# Substitutions in a minibinder against a Rhizophagus BTB domain-containing protein

The surface covered by this 69-residue minibinder was a mostly helical stretch near the C-terminal end of the target sequence, taken from a BTB domain-containing protein of Rhizophagus. It combined hydrophobic side chains with lysines and acidic residues, and the binder lay against it mainly through its third and fourth helices. All structures and binding effects described here were computed, not measured.

Target sequence: MNYEHTQNLANDLSNLLKDDSNSDVKIRVGKEQNIKEFKAHSIILSSRSIYFQKAFSEQWAKKEDGFFISSQPNISPKVFEILKNYIYLGKISVDNNEISLVDILIASDELGLLELYQQLEKRLLENESAWKLPKDFITLCQHDRLSSLYQVAVGLVCKNPKFFFKSKEFSNMKEEHLIQILKHDEN

Starting binder: MLTEEELKKNYNPKVIIEFLKEVADKDKGNKDIELLARFFERIMDDDDDDDDENILLFFYKFAKRFAKR

Predicted complex (target, then binder):
């Protein structure tokens, strides 16, 4: 006989997400004017994230006043909140049109959330409507490891070039990325 | 040879296409200029009246940069 009560487990863990009782982690997220501190539970973060598993190991851990200390300057507070929810609940829902799936994918890679990374990559490769353009193309220009997504994004630029080249985001494009667009269009 | 000020007063993509072709002819073997000229000609061939000054200046800027290489 087999029982699966995964929904009850997720509901119980959701209380930990909202309740900082027994939290032993402080995470400074973001840069400059967009910084937020998150509290969390090291055992949950370490069990769900390859990054935190290593960061809170004896070899690398930084502690201050009994708290594990972590800094995530390249992840926005909004994106980190989504990823913290995913870590605790195993669920992700992005209904806000202001949130970029590419930003979430990059942050999931940084935190070693492999299954989420793979799912988001698949969605972006298969669905042009999932992209926040022109912003996502510019973001991908800064991330060499995302070559498959970058090539899809270059193709999207070539399909509707005036939309992209009118945008302020494209005004300061590095020459190398323009050359990639030109070469793709040649083919 | 067109100046940036002349381009700003004359938002005519055909003028920029001819400029790019002229530069490509003068600098034979400059693959980047040839690619830029073909790409610009293709995207401006759709008869769209939405010719933005920023598009024209963008391509003019890179044409000059590629020609200097």
């Amino acid at each position: 006989m087999n029982y699966e009560h995964t929904q009850n487990l997720a509901n119980d863990l959701s209380n930990l997400l909202k309740d900082d009782s027994n939290s032993d982690v402080k995470i400074r997220v973001g840069k400059e004017q967009n910084i937020k501190e998150f509290k969390a539970h090291s055992i949950i973060l370490s069990s769900r994230s390859i990054y935190f598993q290593k960061a809170f190991s004896e070899q690398w851990a930084k502690k201050e006043d009994g708290f594990f200390i972590s800094s995530q300057p390249n992840i926005s507070p909004k994106v980190f909140e989504i990823l913290k929810n995913y870590i605790y609940l195993g669920k992700i829902s992005v209904d806000n049109n202001e949130i970029s799936l590419v930003d979430i994918l990059i942050a999931s890679d940084e935190l070693g959330l492999l299954e989420l990374y793979q799912q988001l990559e698949k969605r972006l490769l298969e669905n042009e409507s999932a992209w926040k353009l022109p912003k996502d193309f510019i973001t991908l220009c800064q991330h060499d490891r995302l070559s498959s997504l970058y090539q899809v994004a270059v193709g999207l630029v070539c399909k509707n070039p005036k939309f992209f080249f009118k945008s302020k985001e494209f005004s300061n494009m590095k020459e190398e990325h323009l050359i990639q667009i030109l070469k793709h269009d040649e083919n | 040879m067109l100046t940036e000020e002349e381009l700003k007063k004359n938002y005519n993509p055909k003028v920029i296409i001819e400029f790019l072709k002229e530069v490509a002819d003068k600098d034979k073997g400059n693959k980047d200029i040839e690619l830029l000229a073909r790409f610009f000609e293709r995207i401006m061939d759709d008869d769209d009246d939405d010719d933005d000054e920023n598009i024209l200046l963008f391509f003019y800027k890179f044409a000059k940069r590629f020609a200097k290489r």

Each trial changed one binder residue in the baseline, meaning the best design up to that point.

## Trial 1: I43M

Binder I43, in helix 3, rested against target P161. For I43M, the model expected binding to fall. The variant could not be placed reliably, so its contacts were unknown. A compact, branched side chain may have suited the proline ring better than a long, flexible one.

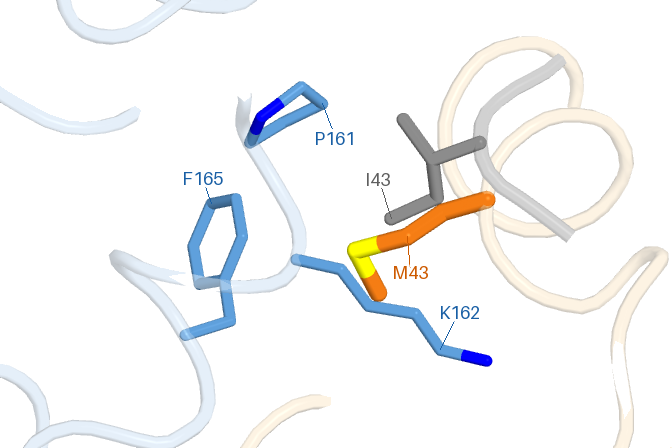
I43M beside target P161, K162 and F165, with the old side chain in gray, the new one in orange and target residues in blue. Only one of the repeated predictions is pictured each time, with dashes for its possible hydrogen bonds; a bond that most other predictions lack is treated as absent in the text.

## Trial 2: F66A

Binder F66, in helix 4, lay across target E175, L178 and I179. In this binder, F66A sharply reduced predicted binding, and no dependable pose emerged. Alanine's methyl group was presumably too small to cover the leucine and isoleucine as the ring had.

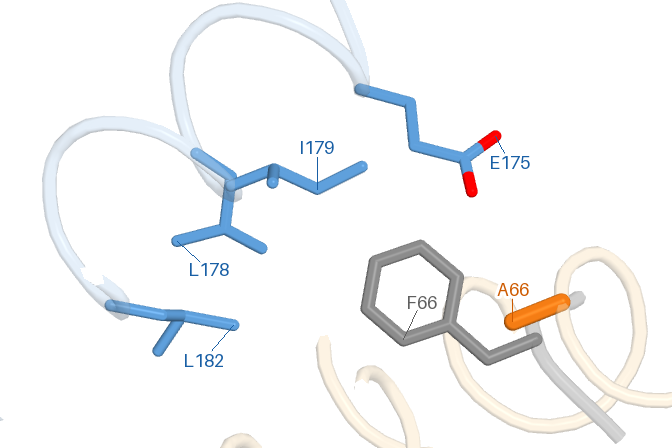
F66A with target E175, L178, I179 and L182.

## Trial 3: L35I

Binder L35, in helix 3, packed against target L182 and E186. With L35I, predicted affinity decreased relative to the baseline, and the binding geometry was uncertain. Isoleucine is as large as leucine but branches next to the backbone, which may have cost it reach or strained the helix.

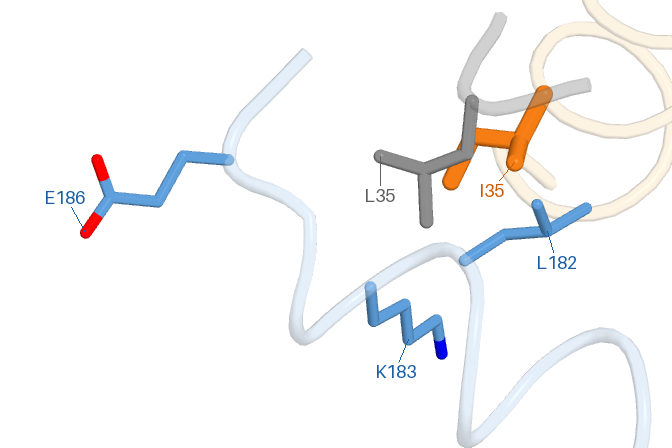
L35I with target L182, K183 and E186.

## Trial 4: R42T

Binder R42, in helix 3, hydrogen-bonded to the backbone of target C158 and formed a salt bridge with target D185. Against R42T, the baseline was predicted to be much the better binder. The variant had no trustworthy pose, but threonine, being short and neutral, probably could replace neither interaction.

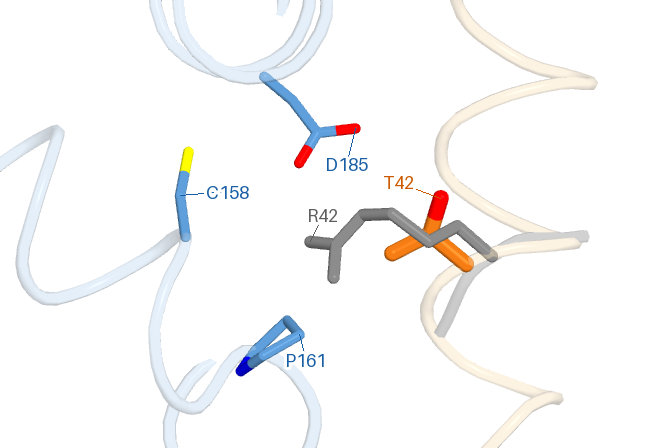
R42T laid onto the earlier design's pose, with target C158, P161 and D185.

## Trial 5: F59H

Binder F59, in helix 4, touched just one target residue, F165. F59H greatly weakened predicted binding and left the docking unresolved. Histidine keeps a ring but adds polar nitrogens, which were likely costly to bury against phenylalanine. The substitution may also have disturbed the binder's own packing.

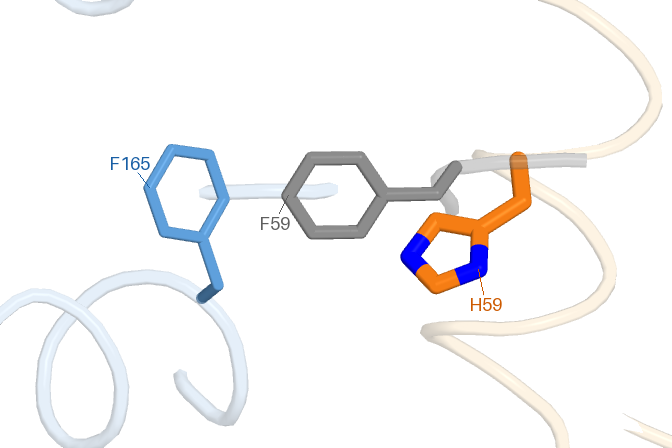
F59H with target F165.

## Trial 6: I55M

Binder I55, in helix 4, sat against target K162, F165 and K166. For I55M, the model expected binding to rise substantially, and this variant became the baseline.

M55 kept K162 and F165 but let go of K166, while binder F58 gained contacts with target F170 and M173. The benefit may therefore have been indirect, with an unbranched side chain letting helix 4 settle so that a neighboring ring covered more hydrophobic surface.

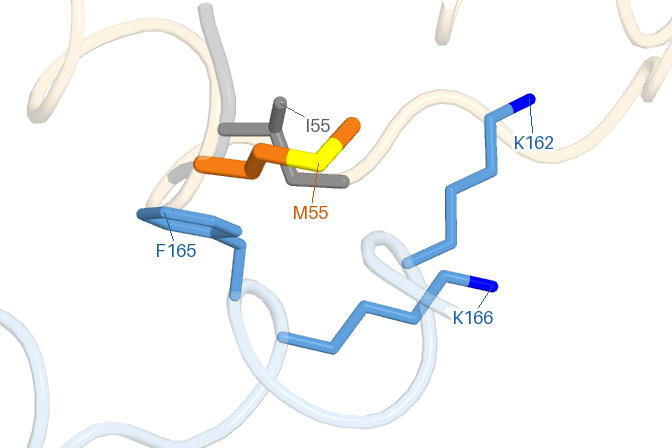
I55M with target K162, F165 and K166.

## Trial 7: L35Y

In the I55M baseline, binder L35 still met target L182 and E186. Tyrosine at this position reduced predicted binding. Y35 retained both partners and added target K183, so the contacts alone did not explain the decline. A broad, rigid ring may have fitted this spot awkwardly.

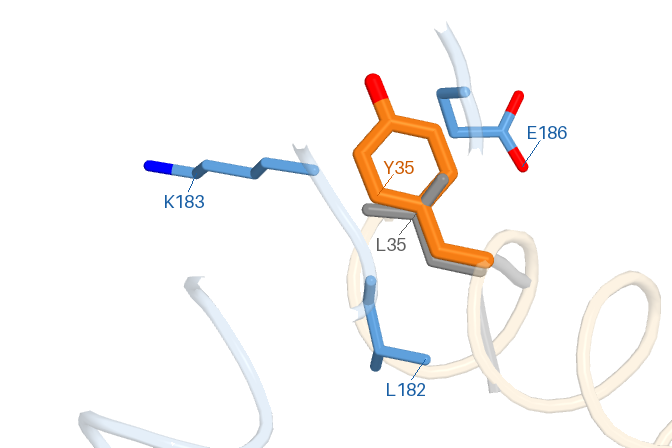
L35Y with target L182, K183 and E186.

## Trial 8: F39I

Binder F39, in helix 3, nestled among target F165, I181, L182 and D185. With F39I, computed affinity dropped far below the baseline's, and the model could not settle on a complex. Isoleucine is hydrophobic too, but it probably lacked the length and flat face needed to span these residues.

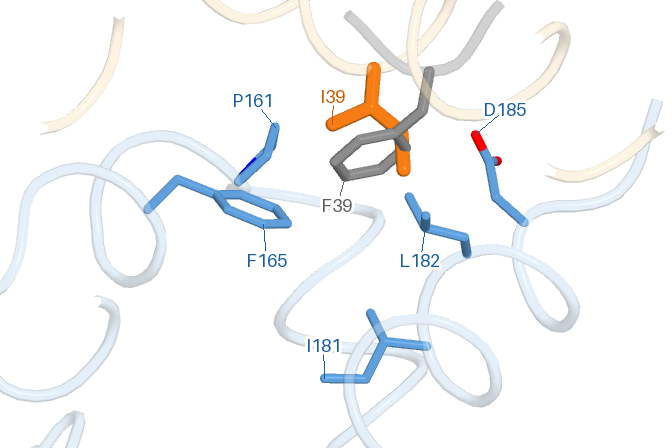
F39I with target P161, F165, I181, L182 and D185.

## Trial 9: F39L

Leucine next replaced the same binder ring, between target F165, I181, L182 and D185. The baseline was predicted to bind far better than F39L.

L39 touched target P161, F165 and L182 but missed I181 and D185. Binder I43 gained target F165 and binder R65 formed a salt bridge with target E175, yet binder M55, F58 and F66 each lost a partner. Underfilling this site apparently disturbed helix 4 as well.

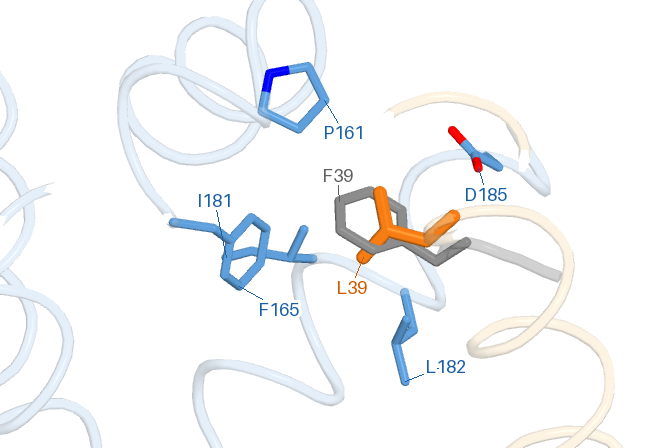
F39L with target P161, F165, I181, L182 and D185.

## Trial 10: L35M

Methionine took the place of binder L35, which contacted target L182 and E186. L35M strengthened predicted binding and was carried forward alongside I55M.

M35 kept both contacts and reached target K183. Elsewhere, binder N54 picked up target K168, and binder F62 picked up target M173. Tyrosine had also reached K183, so that contact could not be the whole explanation. More likely, a slim, flexible chain could follow the surface where a ring or an early branch could not.

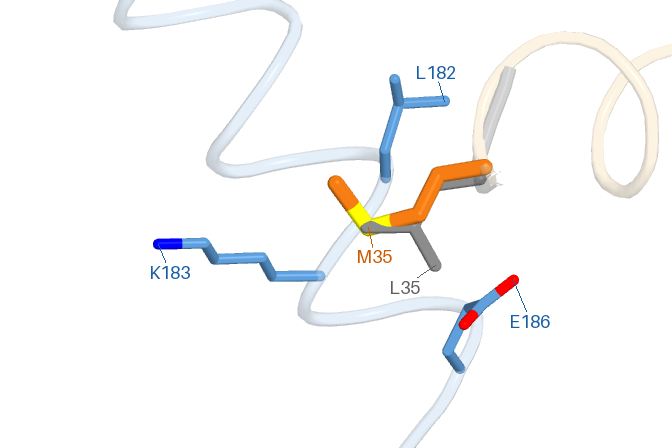
L35M with target L182, K183 and E186.

## Trial 11: I43M

Binder I43, still resting on target P161, was changed again, now in the L35M+I55M baseline. The model once more expected binding to fall.

M43 spread over target P161, K162 and F165, and binder F39 also reached P161. However, packing was lost between binder D32 and target I179, binder R42 and target D185, and binder D52 and target K166. The longer side chain seemed to gain local contact at the expense of the wider fit.

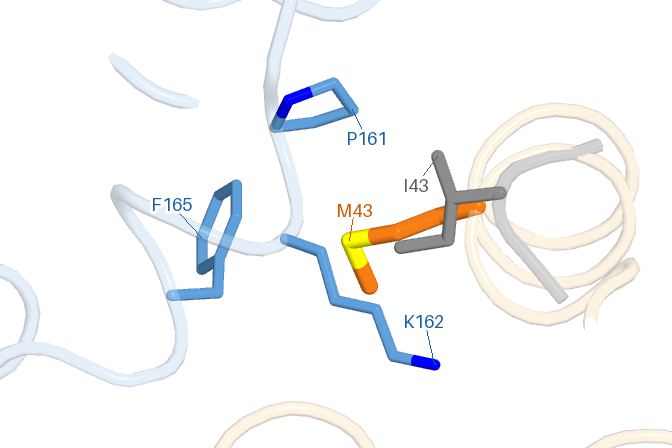
I43M with target P161, K162 and F165.

## Trial 12: N54R

Binder N54, in helix 4, hydrogen-bonded to the backbone of target K166 and leaned on target K168. In this binder, N54R cut predicted binding steeply.

R54 preserved both interactions and added target F170, while binder F39 gained target P161. But binder R42 lost its hydrogen bond to C158 and its packing on D185, and binder D52 left K166. A long, positive side chain beside the target's lysines may have pushed the binder out of position.

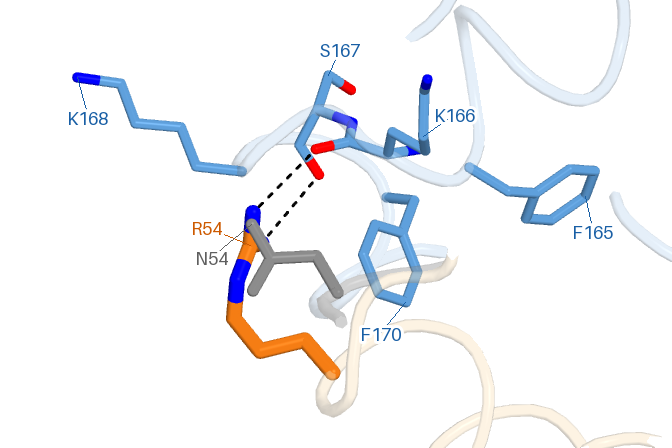
N54R with target F165, K166, S167, K168 and F170.

## Trial 13: F66V

Binder F66 still covered target E175, L178 and I179. With F66V, predicted affinity decreased greatly relative to the baseline.

V66 made no lasting contact with the target. Binder R42 and N54 both lost their hydrogen bonds to the target backbone, and R42 no longer packed against D185. Together with F66A, this suggested that a large side chain here steadied distant parts of the interface.

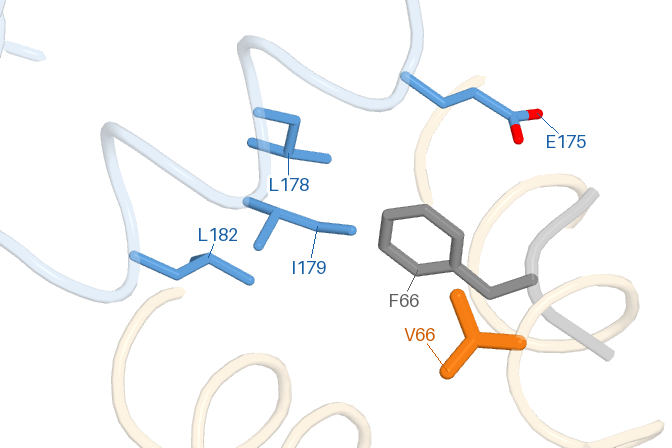
F66V with target E175, L178, I179 and L182.

## Trial 14: F62Q

Binder F62, in helix 4, contacted target M173, E175 and L178. F62Q was predicted to roughly match the baseline and was not adopted.

Q62 kept only L178. Binder F58 traded target M173 for S171, and binder F66 gained target L182. Binder N54 lost its contacts, and binder D32 came near the like-charged target E175. Repacking by the neighboring rings may have offset these costs.

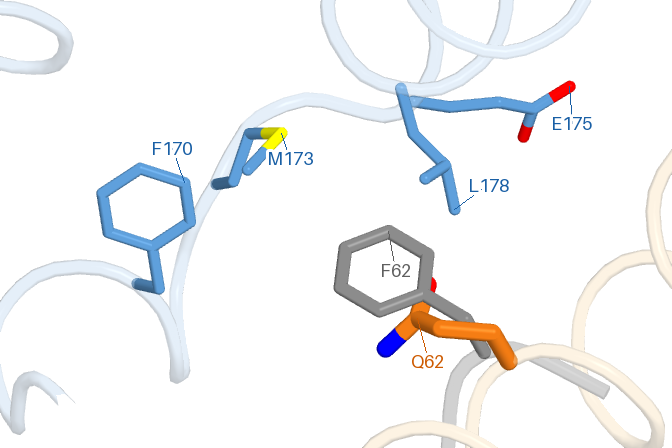
F62Q with target F170, M173, E175 and L178.

## Trial 15: F39Y

This substitution added a hydroxyl to binder F39, whose ring met target F165, I181, L182 and D185. F39Y weakened predicted binding by a wide margin.

Y39 lost I181. Binder R42 lost its C158 hydrogen bond and D185 packing, and binder F66 slipped off target I179. The site probably had no room or polar partner for the hydroxyl. Given the isoleucine and leucine results, it appeared to need phenylalanine's particular size and shape.

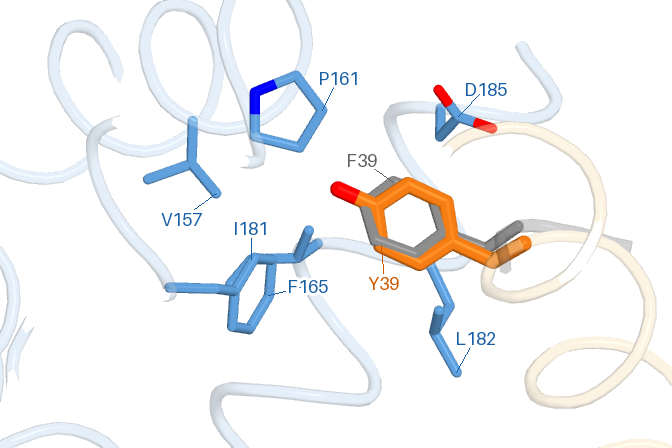
F39Y with target V157, P161, F165, I181, L182 and D185.

## Trial 16: M35F

Binder M35 lay along target L182, K183 and E186. For M35F, the model expected a large fall in binding and offered no reliable arrangement of the two proteins. Like tyrosine, phenylalanine was probably too broad and stiff here, which suggested that the trouble lay in the ring more than in tyrosine's hydroxyl.

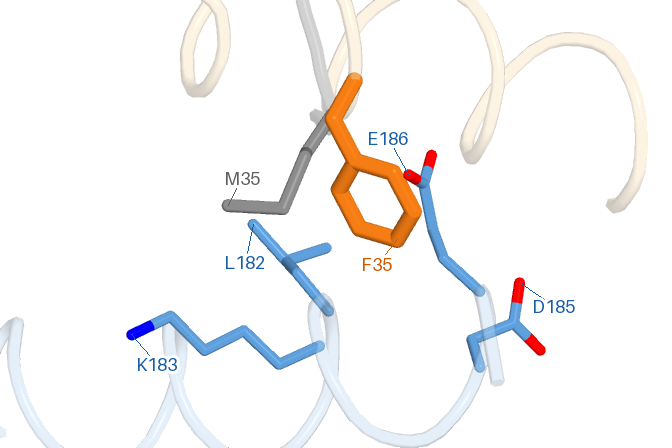
M35F laid onto the earlier design's pose, with target L182, K183, D185 and E186.

## Trial 17: D32S

Binder D32, in helix 3, packed against target I179 and, in the starting design, had also been near the negative charge of target E175. D32S reduced predicted binding.

S32 only grazed target I179 and L182. Binder D50 gained a salt bridge to target K166, but binder R42 lost its packing on D185 and binder F62 left M173. The shorter serine likely gave up more in packing than removing the charge could repay.

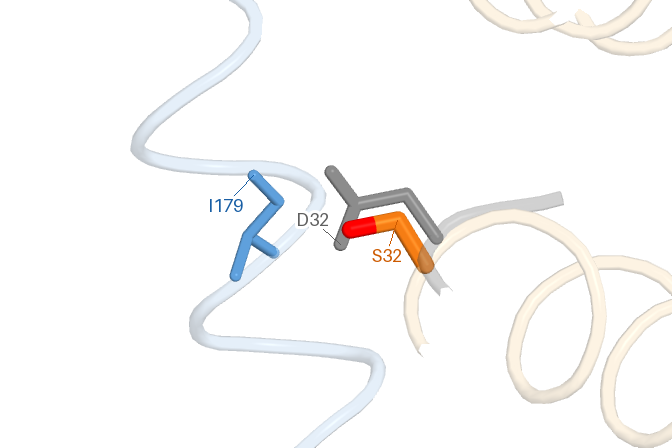
D32S with target I179.

## Trial 18: D46Q

Binder D46, in the loop between helices 3 and 4, had begun in a salt bridge with target K162 but only brushed it in this baseline. With D46Q, predicted affinity decreased.

Q46 made only glancing contact with target P161 and K162. Binder K61 gained a hydrogen bond to the target S171 backbone, and binder R69 packed against target E175. Meanwhile, binder D32 left I179 and neared E175, and binder R42 and F62 each lost a packing contact. These changes gave no clear explanation, though the negative charge may have helped near K162 even without close contact.

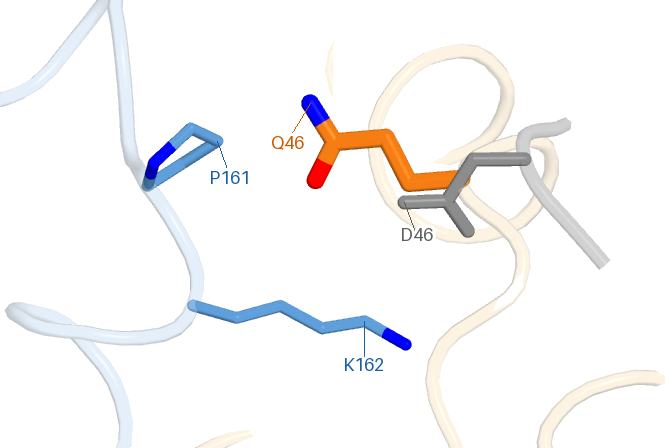
D46Q with target P161 and K162.

## The resulting design

The best design was L35M+I55M. Its modelled interface was confident, and it was predicted to bind far better than the starting design.

Final binder: MLTEEELKKNYNPKVIIEFLKEVADKDKGNKDIEMLARFFERIMDDDDDDDDENMLLFFYKFAKRFAKR

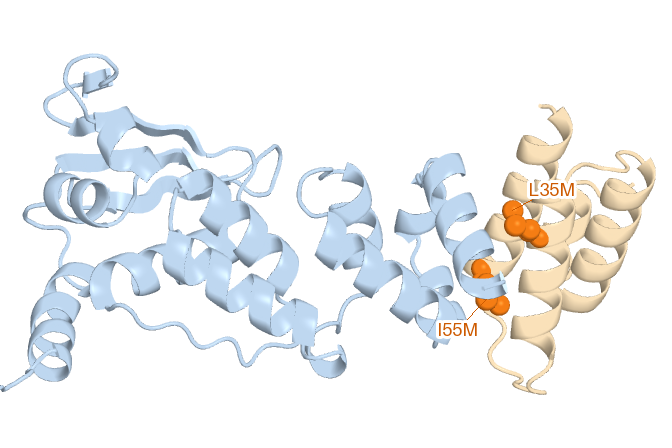
The whole final complex, with the target in pale blue, the binder in pale orange and the side chains that differ from the start as orange spheres.

## What this target wanted from a binder

The predictions favored close-fitting hydrophobic cover over target F165, L178, I179, I181 and L182. Phenylalanine at binder positions 39, 59 and 66 carried much of it. Smaller side chains at 39 or 66, a hydroxyl at 39 and a polar ring at 59 were all things to avoid. Binder F58 also covered a broad patch but was never varied, while position 62 tolerated glutamine.

Flexible methionine was favored at binder 55, against target K162 and F165, and at binder 35, against target L182, K183 and E186. Rings and isoleucine fared worse at 35. The preference for methionine was local, since binder 43 did better with compact isoleucine against target P161.

Among polar positions, the predictions favored keeping binder R42 for its reach to target C158 and D185, asparagine over arginine at binder 54 beside the target's lysines, and aspartate at binder 32 and 46. Binder R38 and R69 formed salt bridges with target E186 and E175 but went untested. Extra contacts at the substituted position did not guarantee better predicted binding, and both favored substitutions came with new packing elsewhere in the interface.